A Nanobody Against the SUMO-Conjugating Enzyme UBC9

The surface covered here is a mixed patch of the target: an edge of strand rich in greasy side chains, one face of a helix carrying leucines and a lysine, and nearby loops with charged groups. The target is the SUMO-conjugating enzyme UBC9 from Pancrustacea, which passes the small protein SUMO on to its substrates. The binder is a nanobody, a single antibody domain that makes contact mainly through three loops, CDR1, CDR2 and CDR3. Structures and binding outcomes alike were computed, not measured in a laboratory.

Target sequence: MNWECAIPGKKGTPWEGGSYKLRMIFKDDYPSSPPKCKFEPPLFHPNVYPSGTVCLSLLDEDKDWRPAITIKQILLGIQDLLNEPNIKDPAQAEAYTIYCQNRLEYEKRVRAQARAMAATE
Starting binder sequence: DVQLVESGGGLVNPGGSLRLSCAASGRTSSASIMGWFRQAPGKEREFVVAITGGGRTYDAVSLEGRFTISRDNAKNTVYLQINSLRPEDTAVYYCASLDIFIKEFYSRPSFYDYWGQGTLVTVSS

Backbone model:
């Protein structure tokens, strides 16, 4: 079961203006297991795998996932993650490295991405 | 928080037309999805139309294209044009907004974050 979502970047952040397309993939045992959440296309973000999969403890059955967590809570959590990277759980080398070493270049890349992913529909 | 205020409801003759407005204020966003719902006496609230931040529209097939949504982002206002009005269109019409779009649920009232108070449309019989 697949759901197509679009998460806007929060106002006042470098992500503002972008509409980030996300696919939620549910197993047959949902809500016992969390959905797999993938940005399509994959995002430049320290906690997004090259595949587009979101690395977030809220979405990990072995960590913070609970069956009572709602779809809205998941999507809000992912929206918050965009501007609050977790440096302890890097999922891609490019964004993580730039985030840690050159914050000005990181924000330039994020703003360029926001412009490229502006809502068209 | 977002506040939504509908206006433009009233009494109309069958076959007539009416334009409803929804003014948004507060922490509004041009990326929000705006929708119109209606509730006839004794019935459940039903989806009418929605418009995305990018301007794409979704409408209820059962309403046969008689309901058109448009959006003026400069005024933070959404409009509902209702044509060829019928007595069964008599209902309270509600404006709603949704910040995070879910394509499979744009027609589900429970997924909308903010709601207006409603405006009554009465079509004489």

Residues were numbered sequentially along each chain, not by an antibody scheme. On the target, the strand ran from Asn2 to Pro8, the helix offered Ile71, Lys72, Leu75 and Leu76, and the loops added Lys11 and Ala119 to Glu121. The starting binder had no reliably predicted pose, so its contacts could not be described. Each variant was built on the best design so far, called the incumbent.

1. The first variant combined G54Y in CDR2 with F101L, K103I and E104S in CDR3. It seemed that this variant would bind the target less strongly than the incumbent, by prediction, so the start was kept. Neither design gave a trustworthy pose, so contacts could not explain the result. The swaps did remove an aromatic ring and two charges from CDR3, which may have mattered.

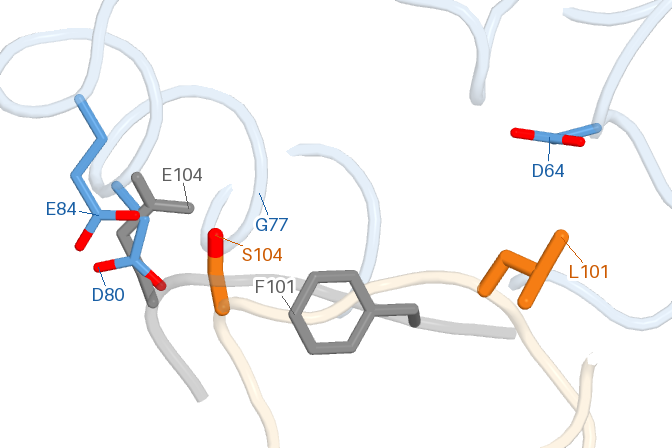
E104S and F101L in close-up, with the old side chains in gray, the new ones in orange and target residues Asp64, Gly77, Asp80 and Glu84 in blue; the old binder is laid onto the new pose. These views use one predicted model apiece and draw its polar contacts as dashes; only those that persist from model to model count as bonds in the text.

2. The next variant made one swap in CDR3, F101W. With F101W made, the binder was predicted to bind the target better, and it became the incumbent. Its pose was now confident: Trp101 lay against the target's Ala6, and the two residues shared a backbone-to-backbone hydrogen bond. A plausible reason is that the larger aromatic side chain offered more nonpolar surface.

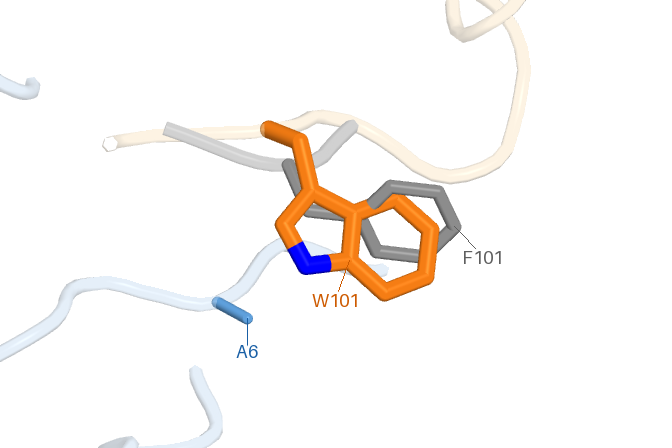
F101W in close-up, with target residue Ala6.

3. This variant made the single swap L98D in CDR3. Judged against the incumbent, L98D conferred essentially no change in predicted binding, and it was not carried forward. Leu98 had only grazed the target's Lys72, whereas Asp98 formed a salt bridge with it. The binder's Ile100 and Phe111 also came to rest on Lys72, while Ile100 lost its contact with the target's Gln79. The new charge pairing may have been offset by losses elsewhere.

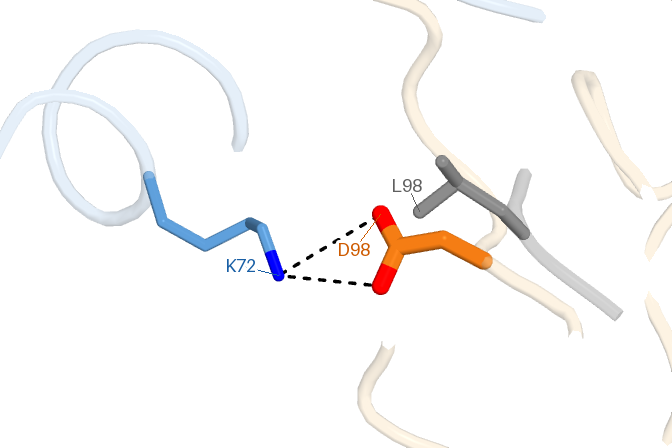
L98D in close-up, with target residue Lys72.

4. Here the swap was W101I, in CDR3. Engineered into the incumbent, W101I was predicted to loosen binding to the target by a large margin, and the incumbent stood. Trp101 had packed against Ala6 and hydrogen-bonded to it backbone to backbone; with Ile101 no dependable pose remained. Isoleucine is greasy but has no aromatic ring, which suggests that greasiness alone was not enough at this position.

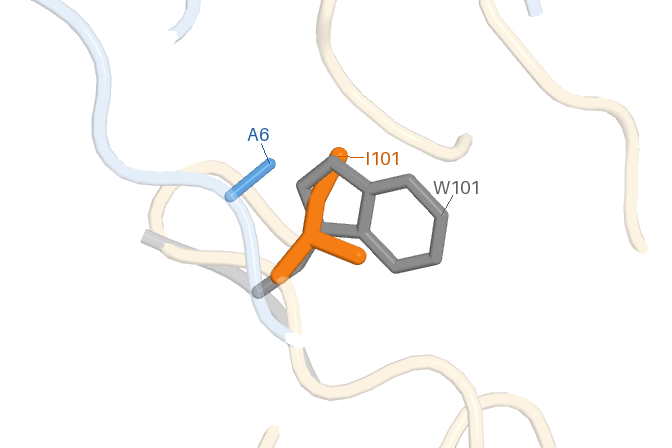
W101I in close-up, with target residue Ala6.

5. This variant carried S29R in CDR1. In the model, S29R rendered the binder less sticky toward the target, and the incumbent was retained. Ser29 had made only light contact with the target's Pro8, and the arginine variant gave no reliable pose. The long, charged side chain may have been harder to accommodate than the small serine.

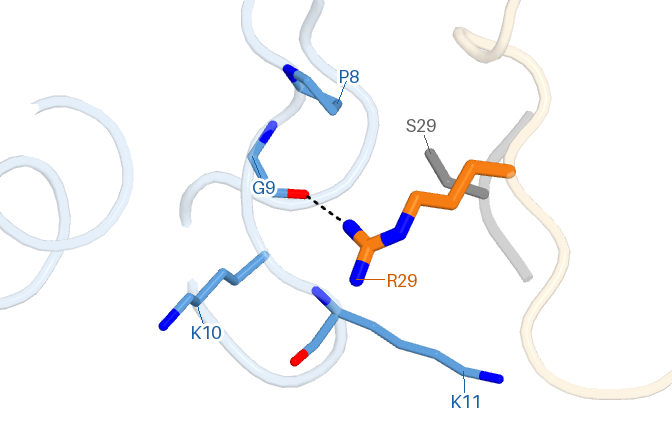
S29R in close-up, with target residues Pro8, Gly9, Lys10 and Lys11.

6. Four swaps came together: S29G and A31G in CDR1, T52E and G54L in CDR2. It seemed that this variant would bind far less strongly than the incumbent, by prediction, and it was dropped. Ser29 had brushed Pro8; Ala31 had lightly met Pro8, Gly18, Ser19 and Ala119; Gly54 had skimmed Ala119, Thr120 and Glu121. Thr52 had no steady contact. None of the new residues could be placed confidently. Glu52 added negative charge to a loop near the target's Glu121, a possible source of repulsion, but the swaps were not separated.

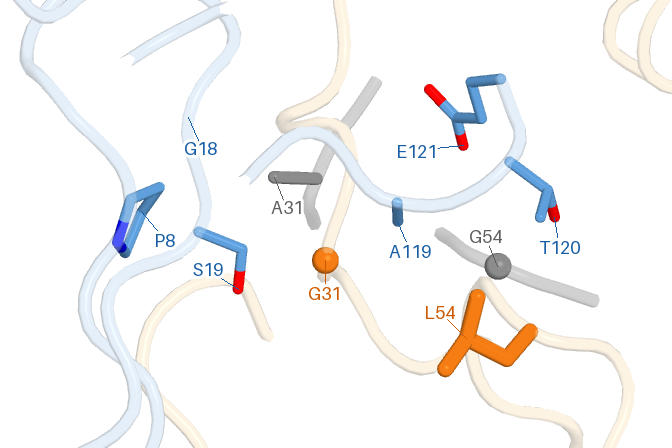
G54L and A31G in close-up, with target residues Pro8, Gly18, Ser19, Ala119, Thr120 and Glu121.

7. This variant joined three CDR3 swaps: L98I, I102V and F105P. With them made, the binder was predicted to bind the target much worse, so the incumbent stayed. Ile102 had packed on the target's Trp3, Cys5 and Leu75, and Phe105 on Trp3, while Leu98 had merely grazed Lys72. No reliable pose survived. Proline restricts the backbone, which may have disturbed the loop, though the shared result cannot be pinned on it.

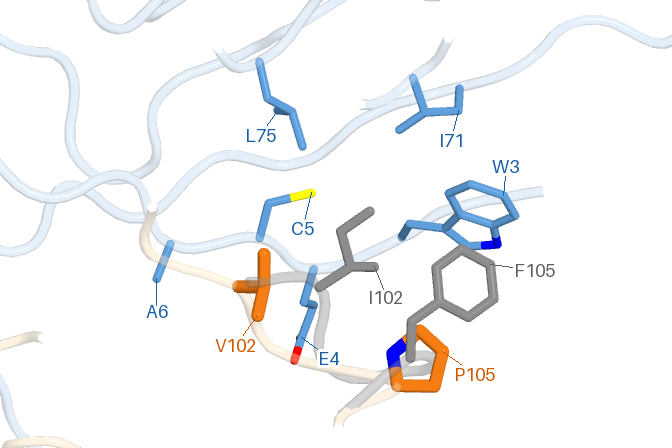
I102V and F105P in close-up, with target residues Trp3, Glu4, Cys5, Ala6, Ile71 and Leu75; the variant is laid onto the earlier design's pose.

8. A single CDR3 swap followed, I100Y. Judged against the incumbent, I100Y conferred greatly diminished predicted binding and was not kept. Ile100 had nestled against the target's Leu75, Leu76 and Gln79; Tyr100 left no trustworthy pose. Tyrosine is bulkier and carries a polar hydroxyl, so it may have suited this leucine-lined spot poorly.

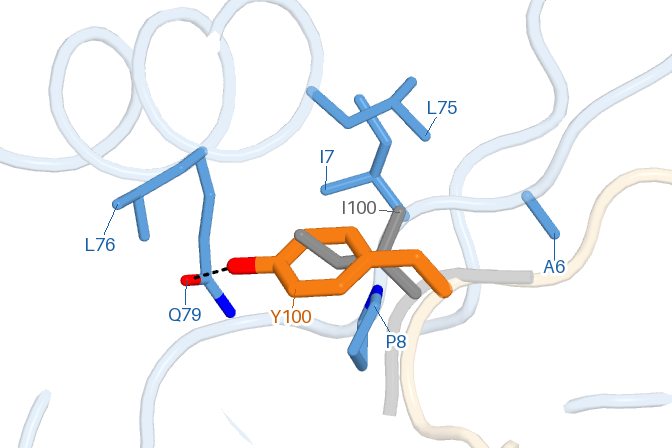
I100Y in close-up, with target residues Ala6, Ile7, Pro8, Leu75, Leu76 and Gln79.

9. This variant paired G26E and S29L in CDR1 with R56N in CDR2 and I100M in CDR3. Engineered into the incumbent, the set was predicted to loosen binding, and it was set aside. Met100 kept the contacts with Leu75, Leu76 and Gln79 and added Ile7 and Pro8, while the binder's Trp101 gained Lys21. However, Arg56 had packed on Glu121 and Asn56 did not; Leu29 also lost the light touch on Pro8, and position 26 had no steady contact either way. Losing a positive charge beside Glu121 may have contributed.

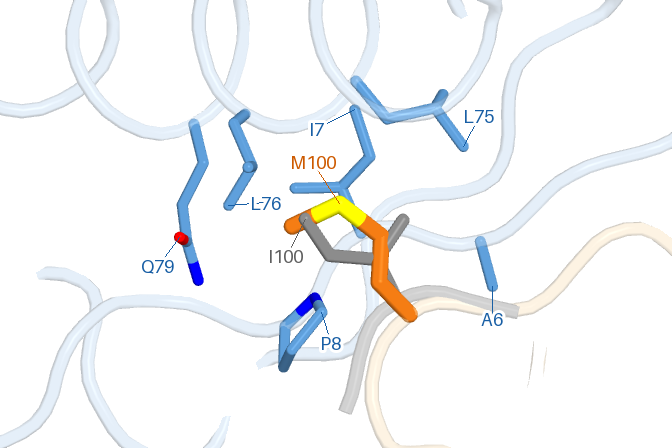
I100M in close-up, with target residues Ala6, Ile7, Pro8, Leu75, Leu76 and Gln79.

10. The swaps were R56T in CDR2 with I102F and D113F in CDR3. In the model, they rendered the binder far less sticky toward the target, and the incumbent remained. Arg56 had rested on Glu121, Ile102 had packed on Trp3, Cys5 and Leu75, and Asp113 had formed a salt bridge with Lys72. The variant had no dependable pose. Phenylalanine cannot replace the charge of Asp113, one likely cost among three changes.

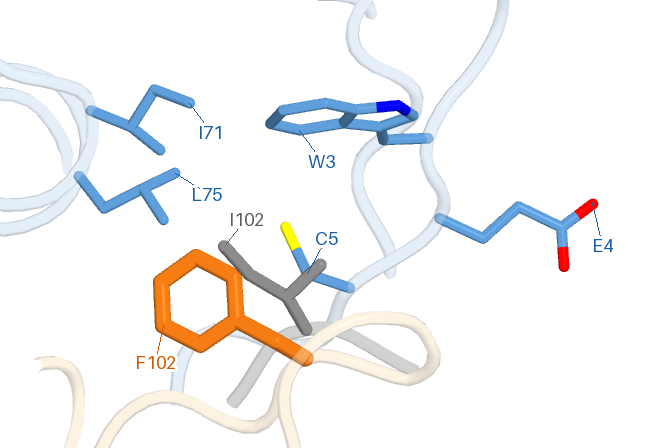
I102F in close-up, with target residues Trp3, Glu4, Cys5, Ile71 and Leu75.

11. Three CDR3 swaps were combined: L98N, E104R and F105L. It seemed that this variant would bind far less strongly than the incumbent, by prediction, and it was not adopted. Glu104 and Phe105 had both packed on Trp3, and Leu98 had lightly met Lys72. The new pose was unreliable, so the contacts did not show which swap did the harm. Arg104 reversed a charge and lengthened the side chain, which may have upset the fit.

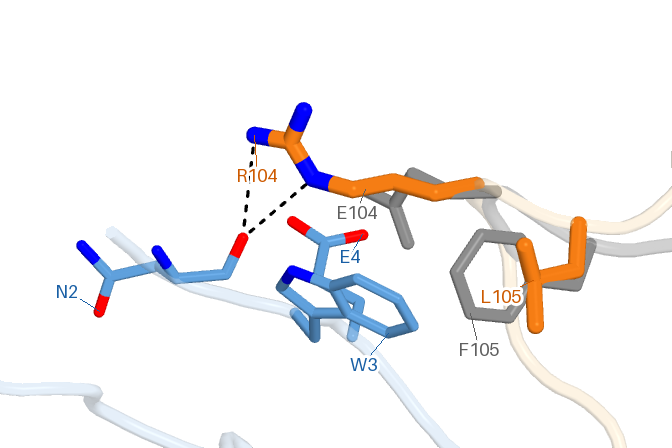
E104R and F105L in close-up, with target residues Asn2, Trp3 and Glu4.

12. This variant held R27S and T28Q in CDR1 and D99N in CDR3. With these made, the binder was predicted to bind the target worse, and the incumbent was kept. Arg27 had packed on the target's Lys11, and Thr28 had grazed it; neither replacement held a steady contact. Asp99 had lightly met Ala6 and Pro8, and Asn99 met only Pro8. Serine is much shorter than arginine, which may explain the lost contact with Lys11.

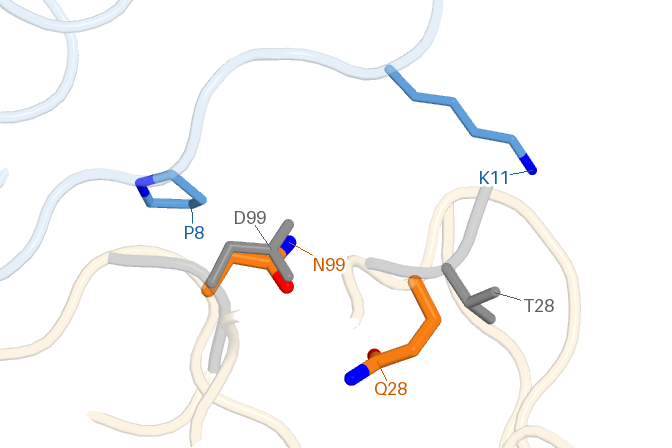
D99N and T28Q in close-up, with target residues Pro8 and Lys11.

13. Three CDR3 swaps were made: L98D, F105L and F111Y. Judged against the incumbent, they conferred improved predicted binding, and the variant became the new incumbent. Asp98 formed a salt bridge with Lys72 where Leu98 had only grazed it. Leu105 still packed on Trp3, as Phe105 had. Tyr111 kept the hydrogen bond from its backbone to Lys72 and now packed on that residue too, although Ile100 lost Gln79. L98D alone had made little difference, so the gain probably depended on the other swaps or on the combination.

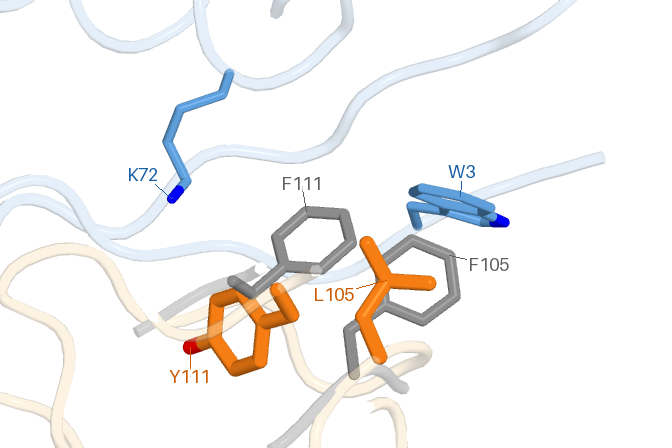
F111Y and F105L in close-up, with target residues Trp3 and Lys72.

14. This variant combined A31I in CDR1 with D98I, E104D and Y111F in CDR3. Engineered into the incumbent, the set was predicted to loosen binding severely, and it was rejected. Asp98 had bridged to Lys72, and Tyr111 had packed on it and hydrogen-bonded to it through its backbone. Glu104 had packed on Trp3, its side chain hydrogen-bonding to the backbone of the target's Glu4. Ala31 had no steady contact. No reliable pose remained. Ile98 cannot form a salt bridge, a plausible part of the loss.

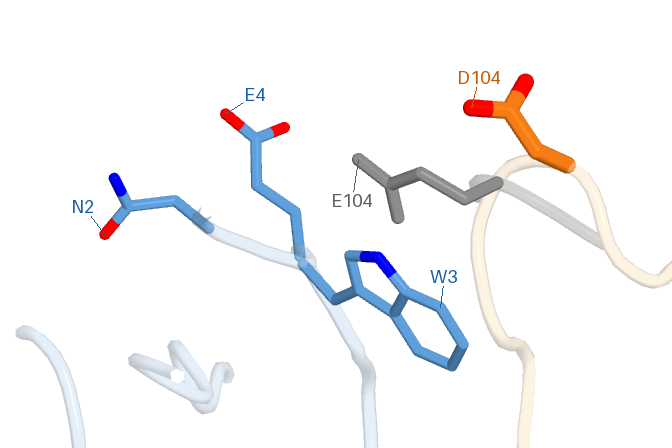
E104D in close-up, with target residues Asn2, Trp3 and Glu4.

15. The swaps were G26Y and S32E in CDR1 and G54A in CDR2. In the model, they rendered the binder less sticky toward the target, and the incumbent stayed. There were gains: Tyr26 brushed Lys11, Glu32 packed on Ala6 and Pro8 and hydrogen-bonded to Ser19, and Trp101 reached Glu4. Yet Gly54 had shared a backbone-to-backbone hydrogen bond with Glu121, which Ala54 replaced with packing on Thr120 and Glu121. The binder's Thr52 also lost its packing on Glu121 and its side chain's hydrogen bond to that residue's backbone. These losses may have outweighed the gains.

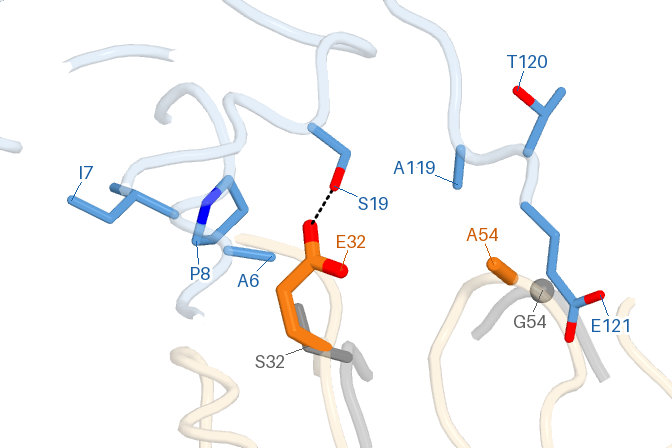
S32E and G54A in close-up, with target residues Ala6, Ile7, Pro8, Ser19, Ala119, Thr120 and Glu121.

16. This variant joined G53Y and Y58F, in and beside CDR2, with W101F and S107G in CDR3. It seemed that it would bind the target more strongly than the incumbent, by prediction, and it was carried forward. Tyr53 packed on Ala119, where Gly53 had only skimmed Glu121. Phe101 kept the backbone hydrogen bond with Ala6 and packed on Glu4, Cys5 and Ala6. Arg56, itself unchanged, gained a salt bridge with Glu4. Positions 58 and 107 had no steady contact before or after. The added packing and charge pairing may explain the gain, but no single swap can claim it.

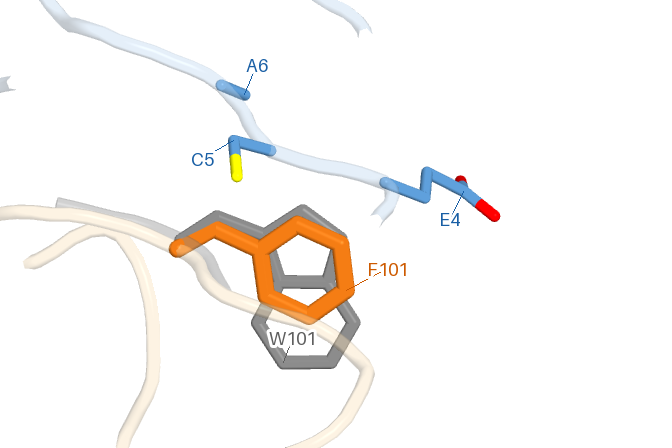
W101F in close-up, with target residues Glu4, Cys5 and Ala6.

That last variant was the overall best, with predicted binding far better than the start's. Position 101 had returned to its original phenylalanine, leaving six net changes: G53Y, Y58F, L98D, F105L, S107G and F111Y.

Final binder sequence: DVQLVESGGGLVNPGGSLRLSCAASGRTSSASIMGWFRQAPGKEREFVVAITYGGRTFDAVSLEGRFTISRDNAKNTVYLQINSLRPEDTAVYYCASDDIFIKELYGRPSYYDYWGQGTLVTVSS

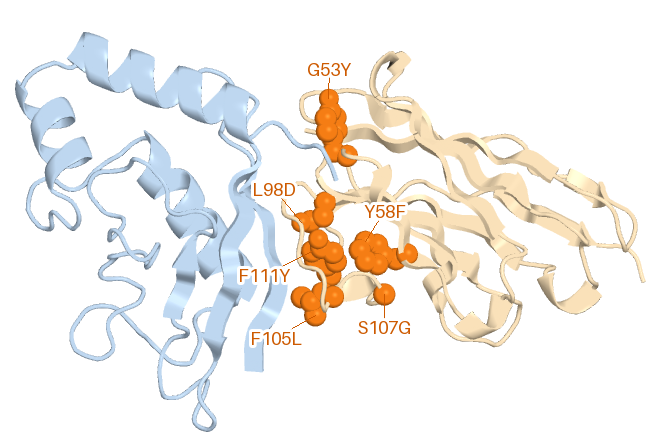
The whole final complex, with the target in pale blue, the binder in pale orange and the side chains that differ from the start as orange spheres.

What does this target want from a binder? The predictions favor a CDR3 that carries most of the interface. Position 101 calls for an aromatic side chain against Ala6: tryptophan and phenylalanine both served, while isoleucine alone was costly. Position 100 favors isoleucine beside Leu75 and Leu76; tyrosine alone was costly, and methionine kept the contacts but was tested only within a weaker set. Isoleucine at 102 suits Trp3, Cys5 and Leu75, and leucine at 105 can pack on Trp3.

Charge should be matched. Asp98 and Asp113 pair with Lys72, where Tyr111 also packs, although Asp98 alone brought no clear gain. Lys103 and Arg56 pair with Glu4, and Glu104 reaches the same residue's backbone. In CDR2, Tyr53 adds packing on Ala119.

The predictions advise against a long, charged residue at position 29, and they urge caution with changes at 54, 56, 102, 104 and 113. Every swap tried at those five positions sat in a weaker set, so their individual costs remain unproven.